Reading a binder's interface with a JAB domain-containing protein

H106 is the residue to find first on this target. It is a histidine on a helix of a JAB domain-containing protein from Hyphomicrobiales, and it shares that helix with G99, L102, A103, E107 and A110. Beside the helix runs a strand edge containing G143, M145, G146 and P147, and the loop residue R96 lies close by. The binder is a 64-residue miniprotein that covers this site with its helix 1, its strand 3 and the loop between them.

The target sequence is: MKILLPRSILAQWTDELRRAGRREIGGVLMGEAVARDTFRVAEASVQRGGGTATSFVRDPEHHGAVIRAFFLKTGGDYTRFNYLGEWHSHPSFPTRPSGDDLAAMHELLAEGRIGATFACLLIVRLRLFRRLDVGAYVFTPNGEMGPVTIVPER

The starting binder sequence is: MIKVKIFVKDKNGKVREYEEEIKDDIRSLSKAIFGTVDLYGDYEKYSVEIEEKDGIKYVYITLK

Modelled complex:
Amino acid sequence: MKILLPRSILAQWTDELRRAGRREIGGVLMGEAVARDTFRVAEASVQRGGGTATSFVRDPEHHGAVIRAFFLKTGGDYTRFNYLGEWHSHPSFPTRPSGDDLAAMHELLAEGRIGATFACLLIVRLRLFRRLDVGAYVFTPNGEMGPVTIVPER
Amino acid sequence: MIKVKIFVKDKNGKVREYEEEIKDDIRSLSKAIFGTVDLYGDYEKYSVEIEEKDGIKYVYITLK
């Protein structure tokens, strides 16, 4: 699996993480299917609240609202524009999922509310000044997790 | 409460066994499984297979 990260998303994350400081922030990822097994991040929301220095907790109301708004603006073209997953920051930790992050992603898929056959988690870290590190992971309803290739886009 | 037996095969092929009793719901099962995965730090991917026999959940985790 390959995820394309537009320059605008990278810039947005750099600004938001700078404002958040040591607090974890995150949100919803909405995507565009650009080829088989290749998706572009079309939108990355920023959830109000739910983050501490060491944790980020998904807000179901924010999650649902972002998804609904995105489907409205993309005209219900679900085969091209759809849910991709979640993101959150690890300002003081590596870009690897914690056990709680893993459990939260599998719980999301097991509940079946989004009807997804996969969901991605992108973990971002702003290193001193300007370096944005990104770890990306794909989860399946079958209990699998694996790495995702991140490709910065112009 | 249900009994869960968790078997982890690490990237070197070594198998470790864990056992606990949990509430019979998805949240409790996920916390047991991924709390156990979190003990390991040097894997790139995993798979989880779950079987149930005689009221016991058997969880097989393969780390790679």

At the start, the binder's Y46 packs on the target's L102, H106 and M145 and hydrogen-bonds to H106. Its F34 packs on G99, L102, A103 and H106, and its R27 forms a salt bridge with E107. The structures are computed models, and every statement about binding is a prediction drawn from a score of the modelled interface, not a measurement. Each variant below is made from the template, meaning the best design so far, and replaces it only if it is predicted to bind better.

1. Binder residue 45 is a lysine on strand 3. What does K45E, which reverses its charge, do to predicted affinity? It is far lower, and the template stays. K45 only grazes the target's M145, G146 and P147, and the model finds no reliable placement for the variant, so E45's own contacts can't be read. One inference is that a negative charge suits this edge poorly, with the target's E144 next to M145.

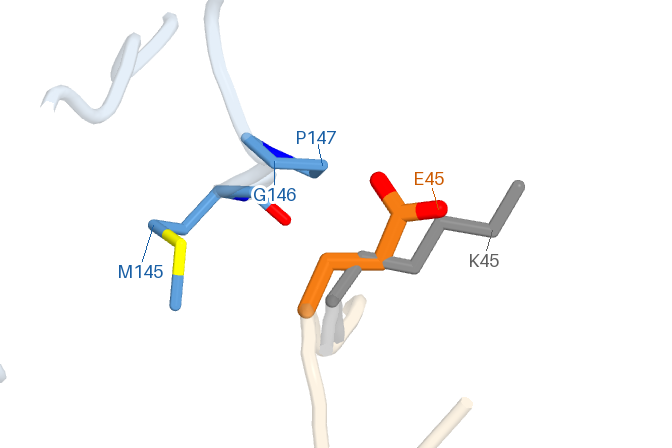
K45E, laid onto the template's pose, near the target's M145, G146 and P147. Dashes in these pictures mark polar contacts in a single prediction; the text follows the consensus of the predictions, so the two can differ.

2. Suppose the loop tyrosine and the strand lysine change together, as Y43T and K45D. Does the pair help or hurt? A large predicted loss follows, and the template is kept. Y43 packs on the target's M145, while its backbone hydrogen-bonds to R96; K45 touches the M145 to P147 stretch lightly. Threonine is smaller and has no ring, so lost packing may contribute, but the variant has no dependable pose and the two swaps can't be separated.

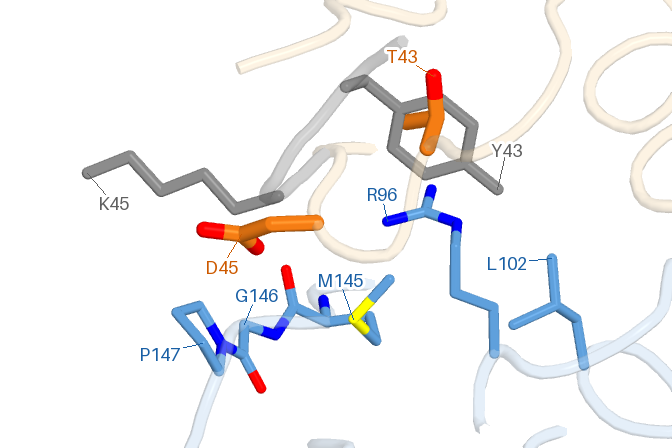
Y43T and K45D, laid onto the template's pose, with the target's R96, L102, M145, G146 and P147.

3. Next to K45 sits E44, also on strand 3. If E44K turns this negative residue positive, how does the variant fare? Predicted affinity is far lower, so the template doesn't change. E44 makes only slight contact with the target's M145, G146 and P147, and the modelled position of K44 can't be trusted. Such light contact doesn't explain so large a drop; the charge reversal is the obvious suspect, but only a suspect.

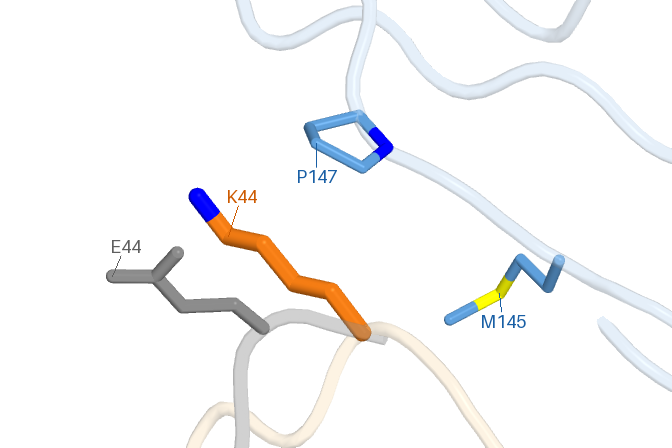
E44K on strand 3, with the target's M145 and P147.

4. What if both strand residues lose their charge at once, through E44N and K45Q? The variant is predicted to bind much more weakly, and it is set aside. Both original side chains brush the same target residues, M145, G146 and P147, and neither replacement can be placed with confidence. Both swaps keep a polar group but remove a charge, so charge may matter here; which position matters more is left open.

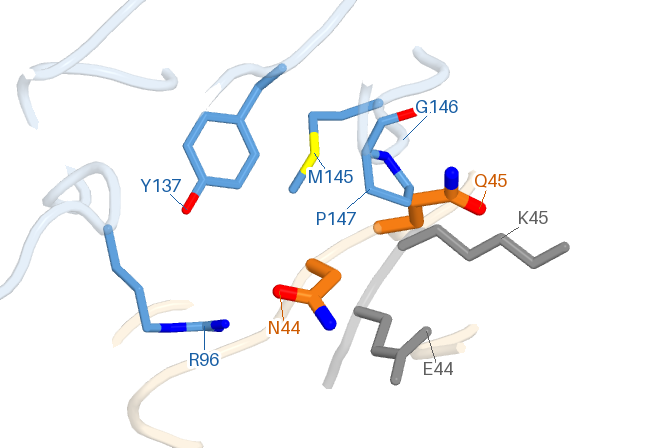
E44N and K45Q, laid onto the template's pose, with the target's R96, Y137, M145, G146 and P147.

5. Y46 lies on strand 3, facing the target's histidine. Can an asparagine stand in for it, as in Y46N? Not according to the prediction, which puts affinity far lower and leaves the template in place. Y46 packs on L102, H106 and M145, hydrogen-bonds to H106, and pairs backbone to backbone with M145. No convincing pose emerges for N46. Asparagine is polar but small and has no aromatic ring, so it probably can't fill the same space.

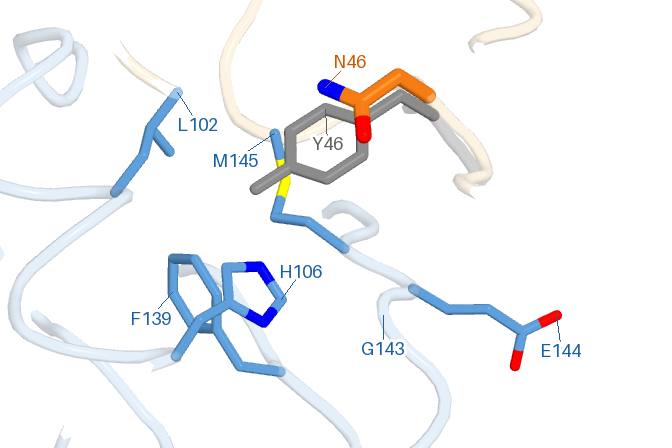
Y46N, laid onto the template's pose, with the target's L102, H106, F139, G143, E144 and M145.

6. Near the end of helix 1 is D38, an acidic residue. What happens when D38L makes it greasy? There is a large predicted loss, and the template holds. The side chain of D38 hydrogen-bonds to the backbone of the target's G99 and also packs against that glycine. Where L38 would settle is uncertain in the model, but leucine's side chain can't form a hydrogen bond, which is a likely reason for the drop.

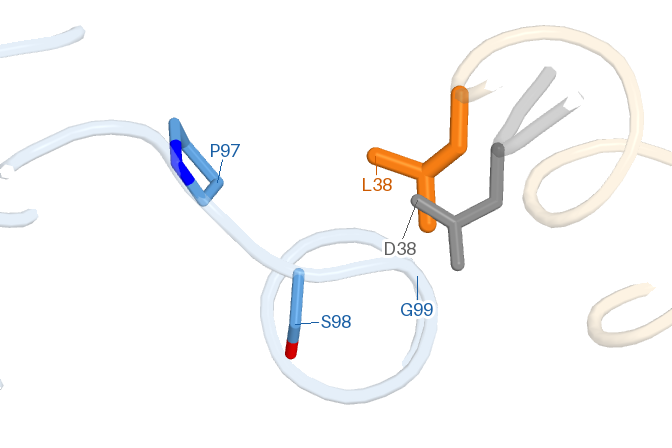
D38L on helix 1, with the target's P97, S98 and G99.

7. Would a gentler change at the same position do better, with D38N made alongside E44A? Predicted affinity is again far lower, and nothing is carried forward. D38 supplies the hydrogen bond to G99's backbone, while E44 just skims M145, G146 and P147. The variant's interface isn't modelled with confidence. Asparagine can still hydrogen-bond, so losing that ability is not a sufficient account; both swaps remove a negative charge, and the pair can't be untangled.

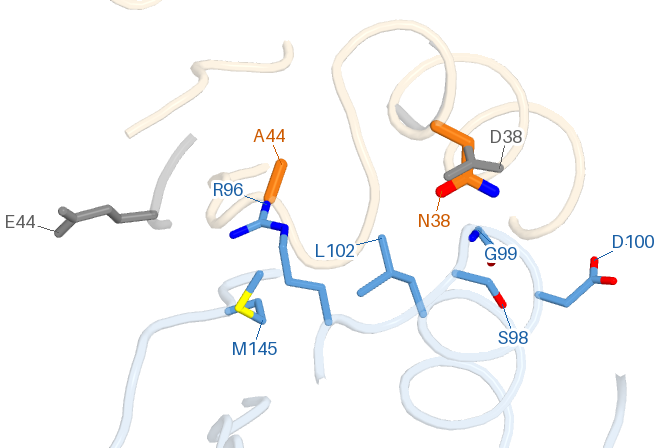
D38N and E44A, laid onto the template's pose, with the target's R96, S98, G99, D100, L102 and M145.

8. Is a long, positively charged side chain a workable replacement for the strand tyrosine, as in Y46K? The computed answer is a steep fall in affinity, and the template survives. The tyrosine's packing on L102, H106 and M145 and its hydrogen bond to H106 are what is at stake, and K46 gets no trustworthy position. Lysine has length but no ring, and its charge probably sits badly against a largely nonpolar patch.

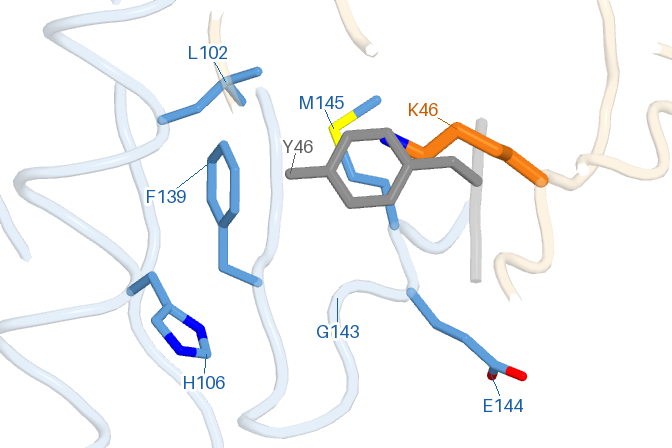
Y46K on strand 3, with the target's L102, H106, F139, G143, E144 and M145.

9. Now take two residues at the margins: R16 on strand 2 and G41 in the loop. Do R16K and G41E together shift the prediction? They do, to lower affinity, and the template is retained. R16 has no steady contact with the target, and G41 merely brushes R96. The variant's pose is unreliable. A glutamate near R96 might have been expected to attract it, so the contacts don't explain this loss, and neither swap can be blamed alone.

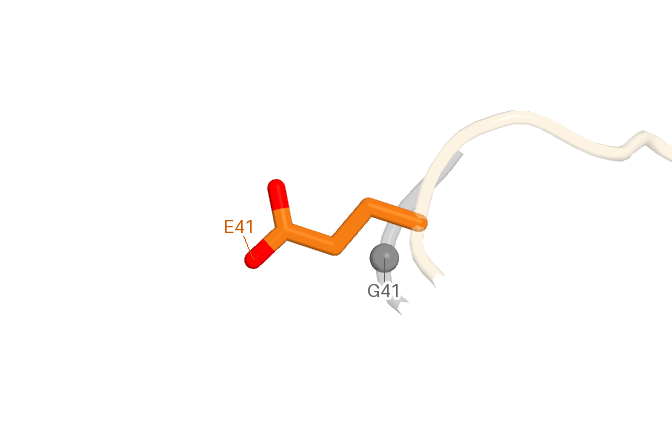
G41E in the binder's loop, with no target residue close enough to be drawn.

10. S30 is a small polar residue on helix 1, facing the target's helix. Does S30I, which adds greasy bulk, improve the fit? Predicted affinity is lower, and the template is unchanged. S30 packs on A103, and the model gives no firm position for I30. Isoleucine is larger but gives up serine's polar group, which may count against it near the charged E107.

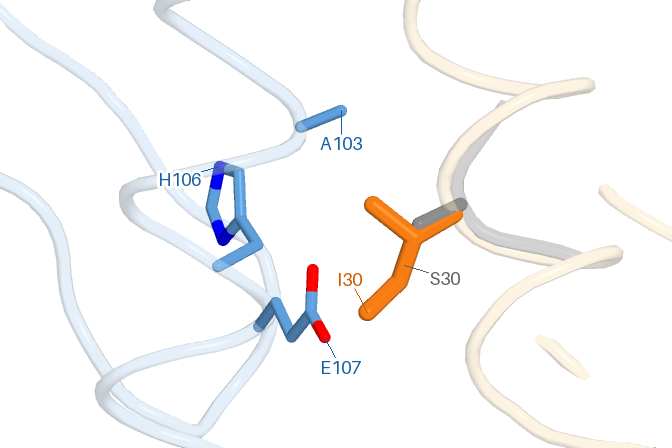
S30I, laid onto the template's pose, with the target's A103, H106 and E107.

11. F34 is the aromatic residue in the middle of helix 1's contacts. Can leucine, still nonpolar, replace it in F34L? The variant is predicted to bind far more weakly, so F34 stays. The phenylalanine packs on G99, L102, A103 and H106, a broad set of neighbors, and the model can't place L34 securely. Since both residues are nonpolar, the loss of the flat aromatic ring is the more likely reason.

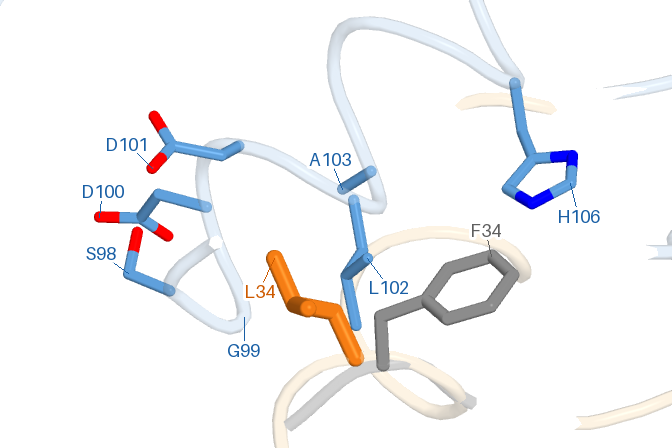
F34L, laid onto the template's pose, with the target's S98, G99, D100, D101, L102, A103 and H106.

12. What if position 34 keeps its ring but gains a hydroxyl, in F34Y, while position 45 keeps its positive charge, in K45R? Predicted affinity is higher, and this variant becomes the template. Y34 still packs on L102, A103 and H106, though no longer on G99. R45 packs on P147, where K45 had only light contact with M145, G146 and P147. The firmer contact at P147 may help, but the swaps came together, so neither earns the credit alone.

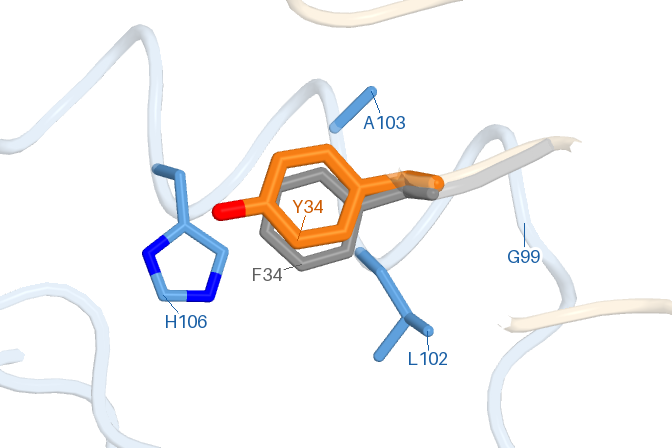
F34Y on helix 1, with the target's G99, L102, A103 and H106.

13. L39, at the end of helix 1, has no steady contact with the target. Can L39K matter at all? It brings a predicted gain, and the variant is the new template. K39 has no steady target contact either, so the interface offers no explanation. The swap replaces a nonpolar side chain with a charged one, but how that raises the prediction is unknown.

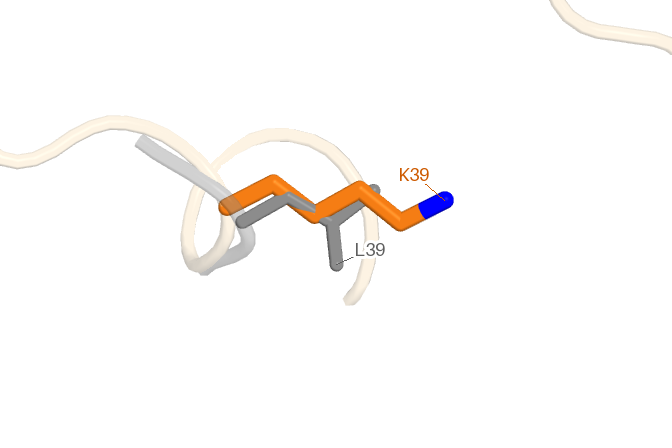
L39K on helix 1, with no target residue close enough to be drawn.

14. Position 30 comes up again, this time with a large aromatic residue that also carries a hydroxyl: S30Y. Is it better than serine? Yes, predicted affinity rises, and the variant takes over as the template. In the previous template S30 packs only on E107; Y30 packs on A103, H106, E107 and A110. The likely reason is its size, joined to a polar group that isoleucine lacks. The backbone of Y43 also gains a hydrogen bond to R96.

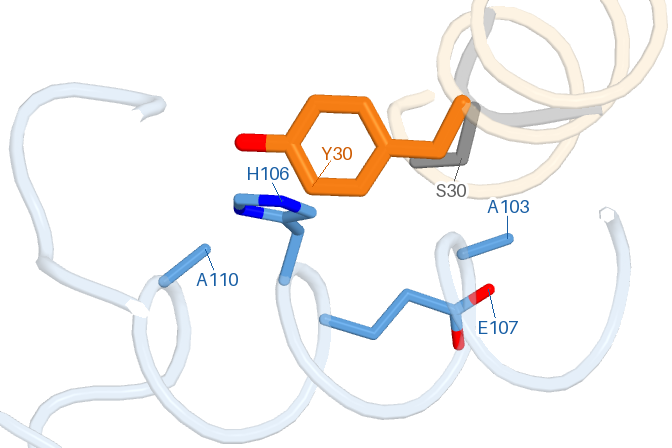
S30Y on helix 1, with the target's A103, H106, E107 and A110.

15. With the template improved, does strand position 44 now accept a positive charge, as E44R? The prediction says no, by a wide margin, and the template remains. E44 still makes only faint contact with M145, G146 and P147, and R44 has no pose worth trusting. As the contacts are so slight, they can't account for the size of the loss, though a reversed charge beside R45 could be part of it.

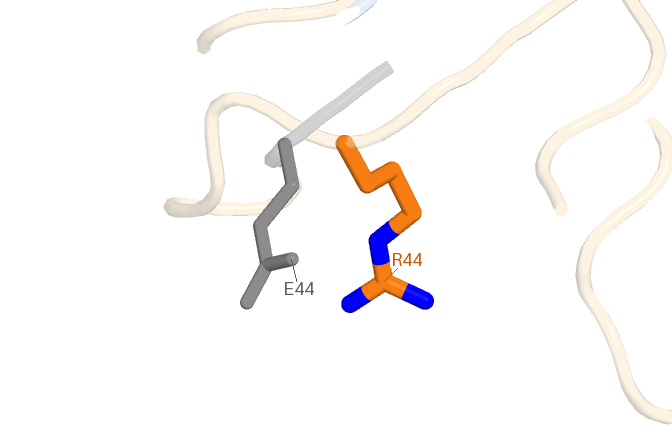
E44R on strand 3, with no target residue close enough to be drawn.

16. What becomes of the loop and strand when Y43A removes a ring and R45K restores the original lysine? Predicted affinity is much lower, and the pair is dropped. This time the new contacts can be read. Y43 packs on R96 and M145 and has a backbone hydrogen bond to R96; A43 just grazes R96. K45 packs on G146 and P147, so contact there persists, and D38 gains packing on S98. The shrunken side chain at 43 looks the likelier culprit, but the swaps aren't isolated.

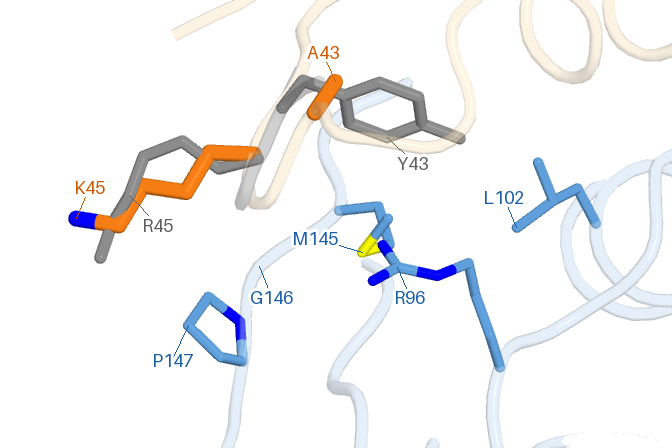
Y43A and R45K, with the target's R96, L102, M145, G146 and P147.

17. V37 on helix 1 and Y46 on strand 3 both pack on the target's L102. How does the binder fare with V37I and Y46A? It shows a large predicted loss, and the template is kept. Y46 also packs on H106 and M145 and hydrogen-bonds to H106. The variant can't be positioned with confidence. Alanine has neither the ring nor the polar group of tyrosine, a probable cause, although V37I could contribute.

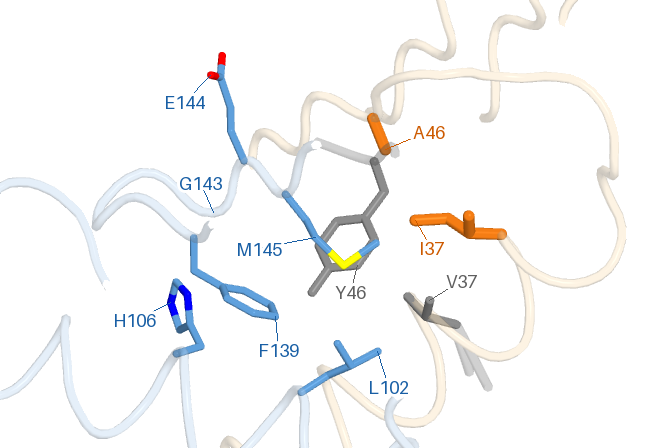
V37I and Y46A, with the target's L102, H106, F139, G143, E144 and M145.

18. Does asparagine at position 46 fit the current template any better, when Y46N is paired with I26L? Predicted affinity is lower, and the template stands. N46 keeps the backbone pairing with M145 and packs on it, but loses L102 and H106. Y34 now hydrogen-bonds to H106, while Y43 no longer packs on M145. L26 skims A110 just as I26 did, so the lost tyrosine contacts are the more likely reason.

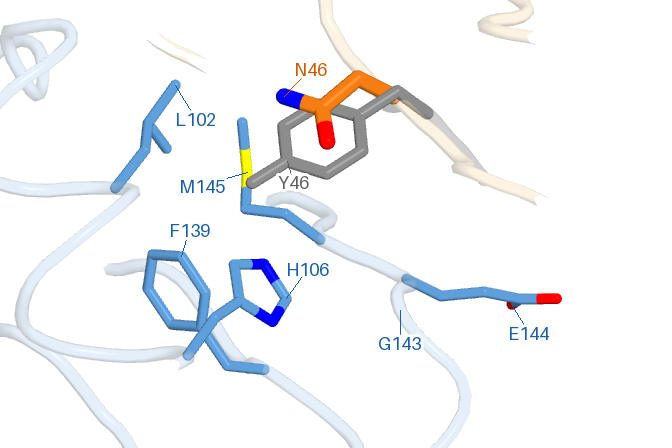
Y46N on strand 3, with the target's L102, H106, F139, G143, E144 and M145.

The best design overall is therefore the variant from question 14, which carries F34Y, K45R, L39K and S30Y. Its predicted affinity is far higher than the starting design's, though whether it binds in reality is unknown.

The best design's sequence is: MIKVKIFVKDKNGKVREYEEEIKDDIRSLYKAIYGTVDKYGDYERYSVEIEEKDGIKYVYITLK

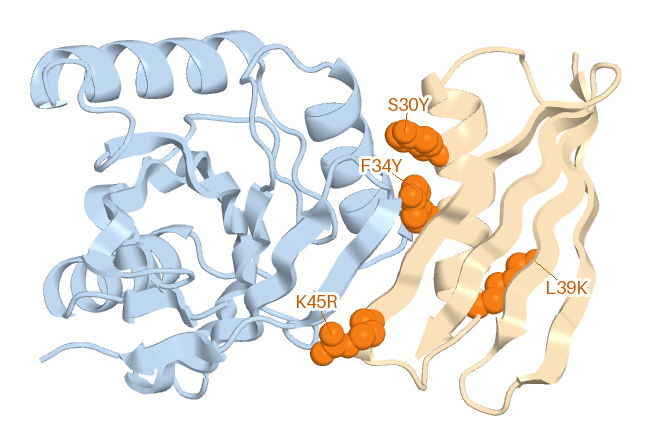
The whole final complex, with the target pale blue, the binder pale orange, and the side chains that differ from the start as orange spheres.

What, then, does this target want from a binder? The predictions favor aromatic side chains against the helix around H106. Tyrosine at 46 is the clearest case: asparagine and lysine each lower the prediction on their own, and alanine does so alongside another swap. At 34 a ring also seems to be needed, since leucine alone is much worse; tyrosine sits in the best design, but it arrived together with K45R. At 30, tyrosine alone is better than serine, while isoleucine alone is worse, so bulk without a polar group is not enough.

The edges ask for charge and hydrogen bonding. Aspartate at 38 reaches the backbone of G99, and leucine there is costly; asparagine was tried only in a pair. At 45 the predictions favor a positive side chain beside P147, with arginine in the best design, and glutamate is clearly disfavored. Glutamate at 44 is best left alone, since lysine and arginine each cause a large loss even though its contacts are slight. At 43 a tyrosine seems preferable to threonine or alanine, though both were tested only in pairs.

R27, with its salt bridge to E107, and V48, with its backbone pairing to G143, were never varied, so their contacts are reasons to keep them rather than tested rules. L39K is a reminder that a residue away from the interface can shift a prediction for reasons the contacts don't show. Above all, avoid shrinking the tyrosine that faces H106 and reversing the charges at 44 and 45.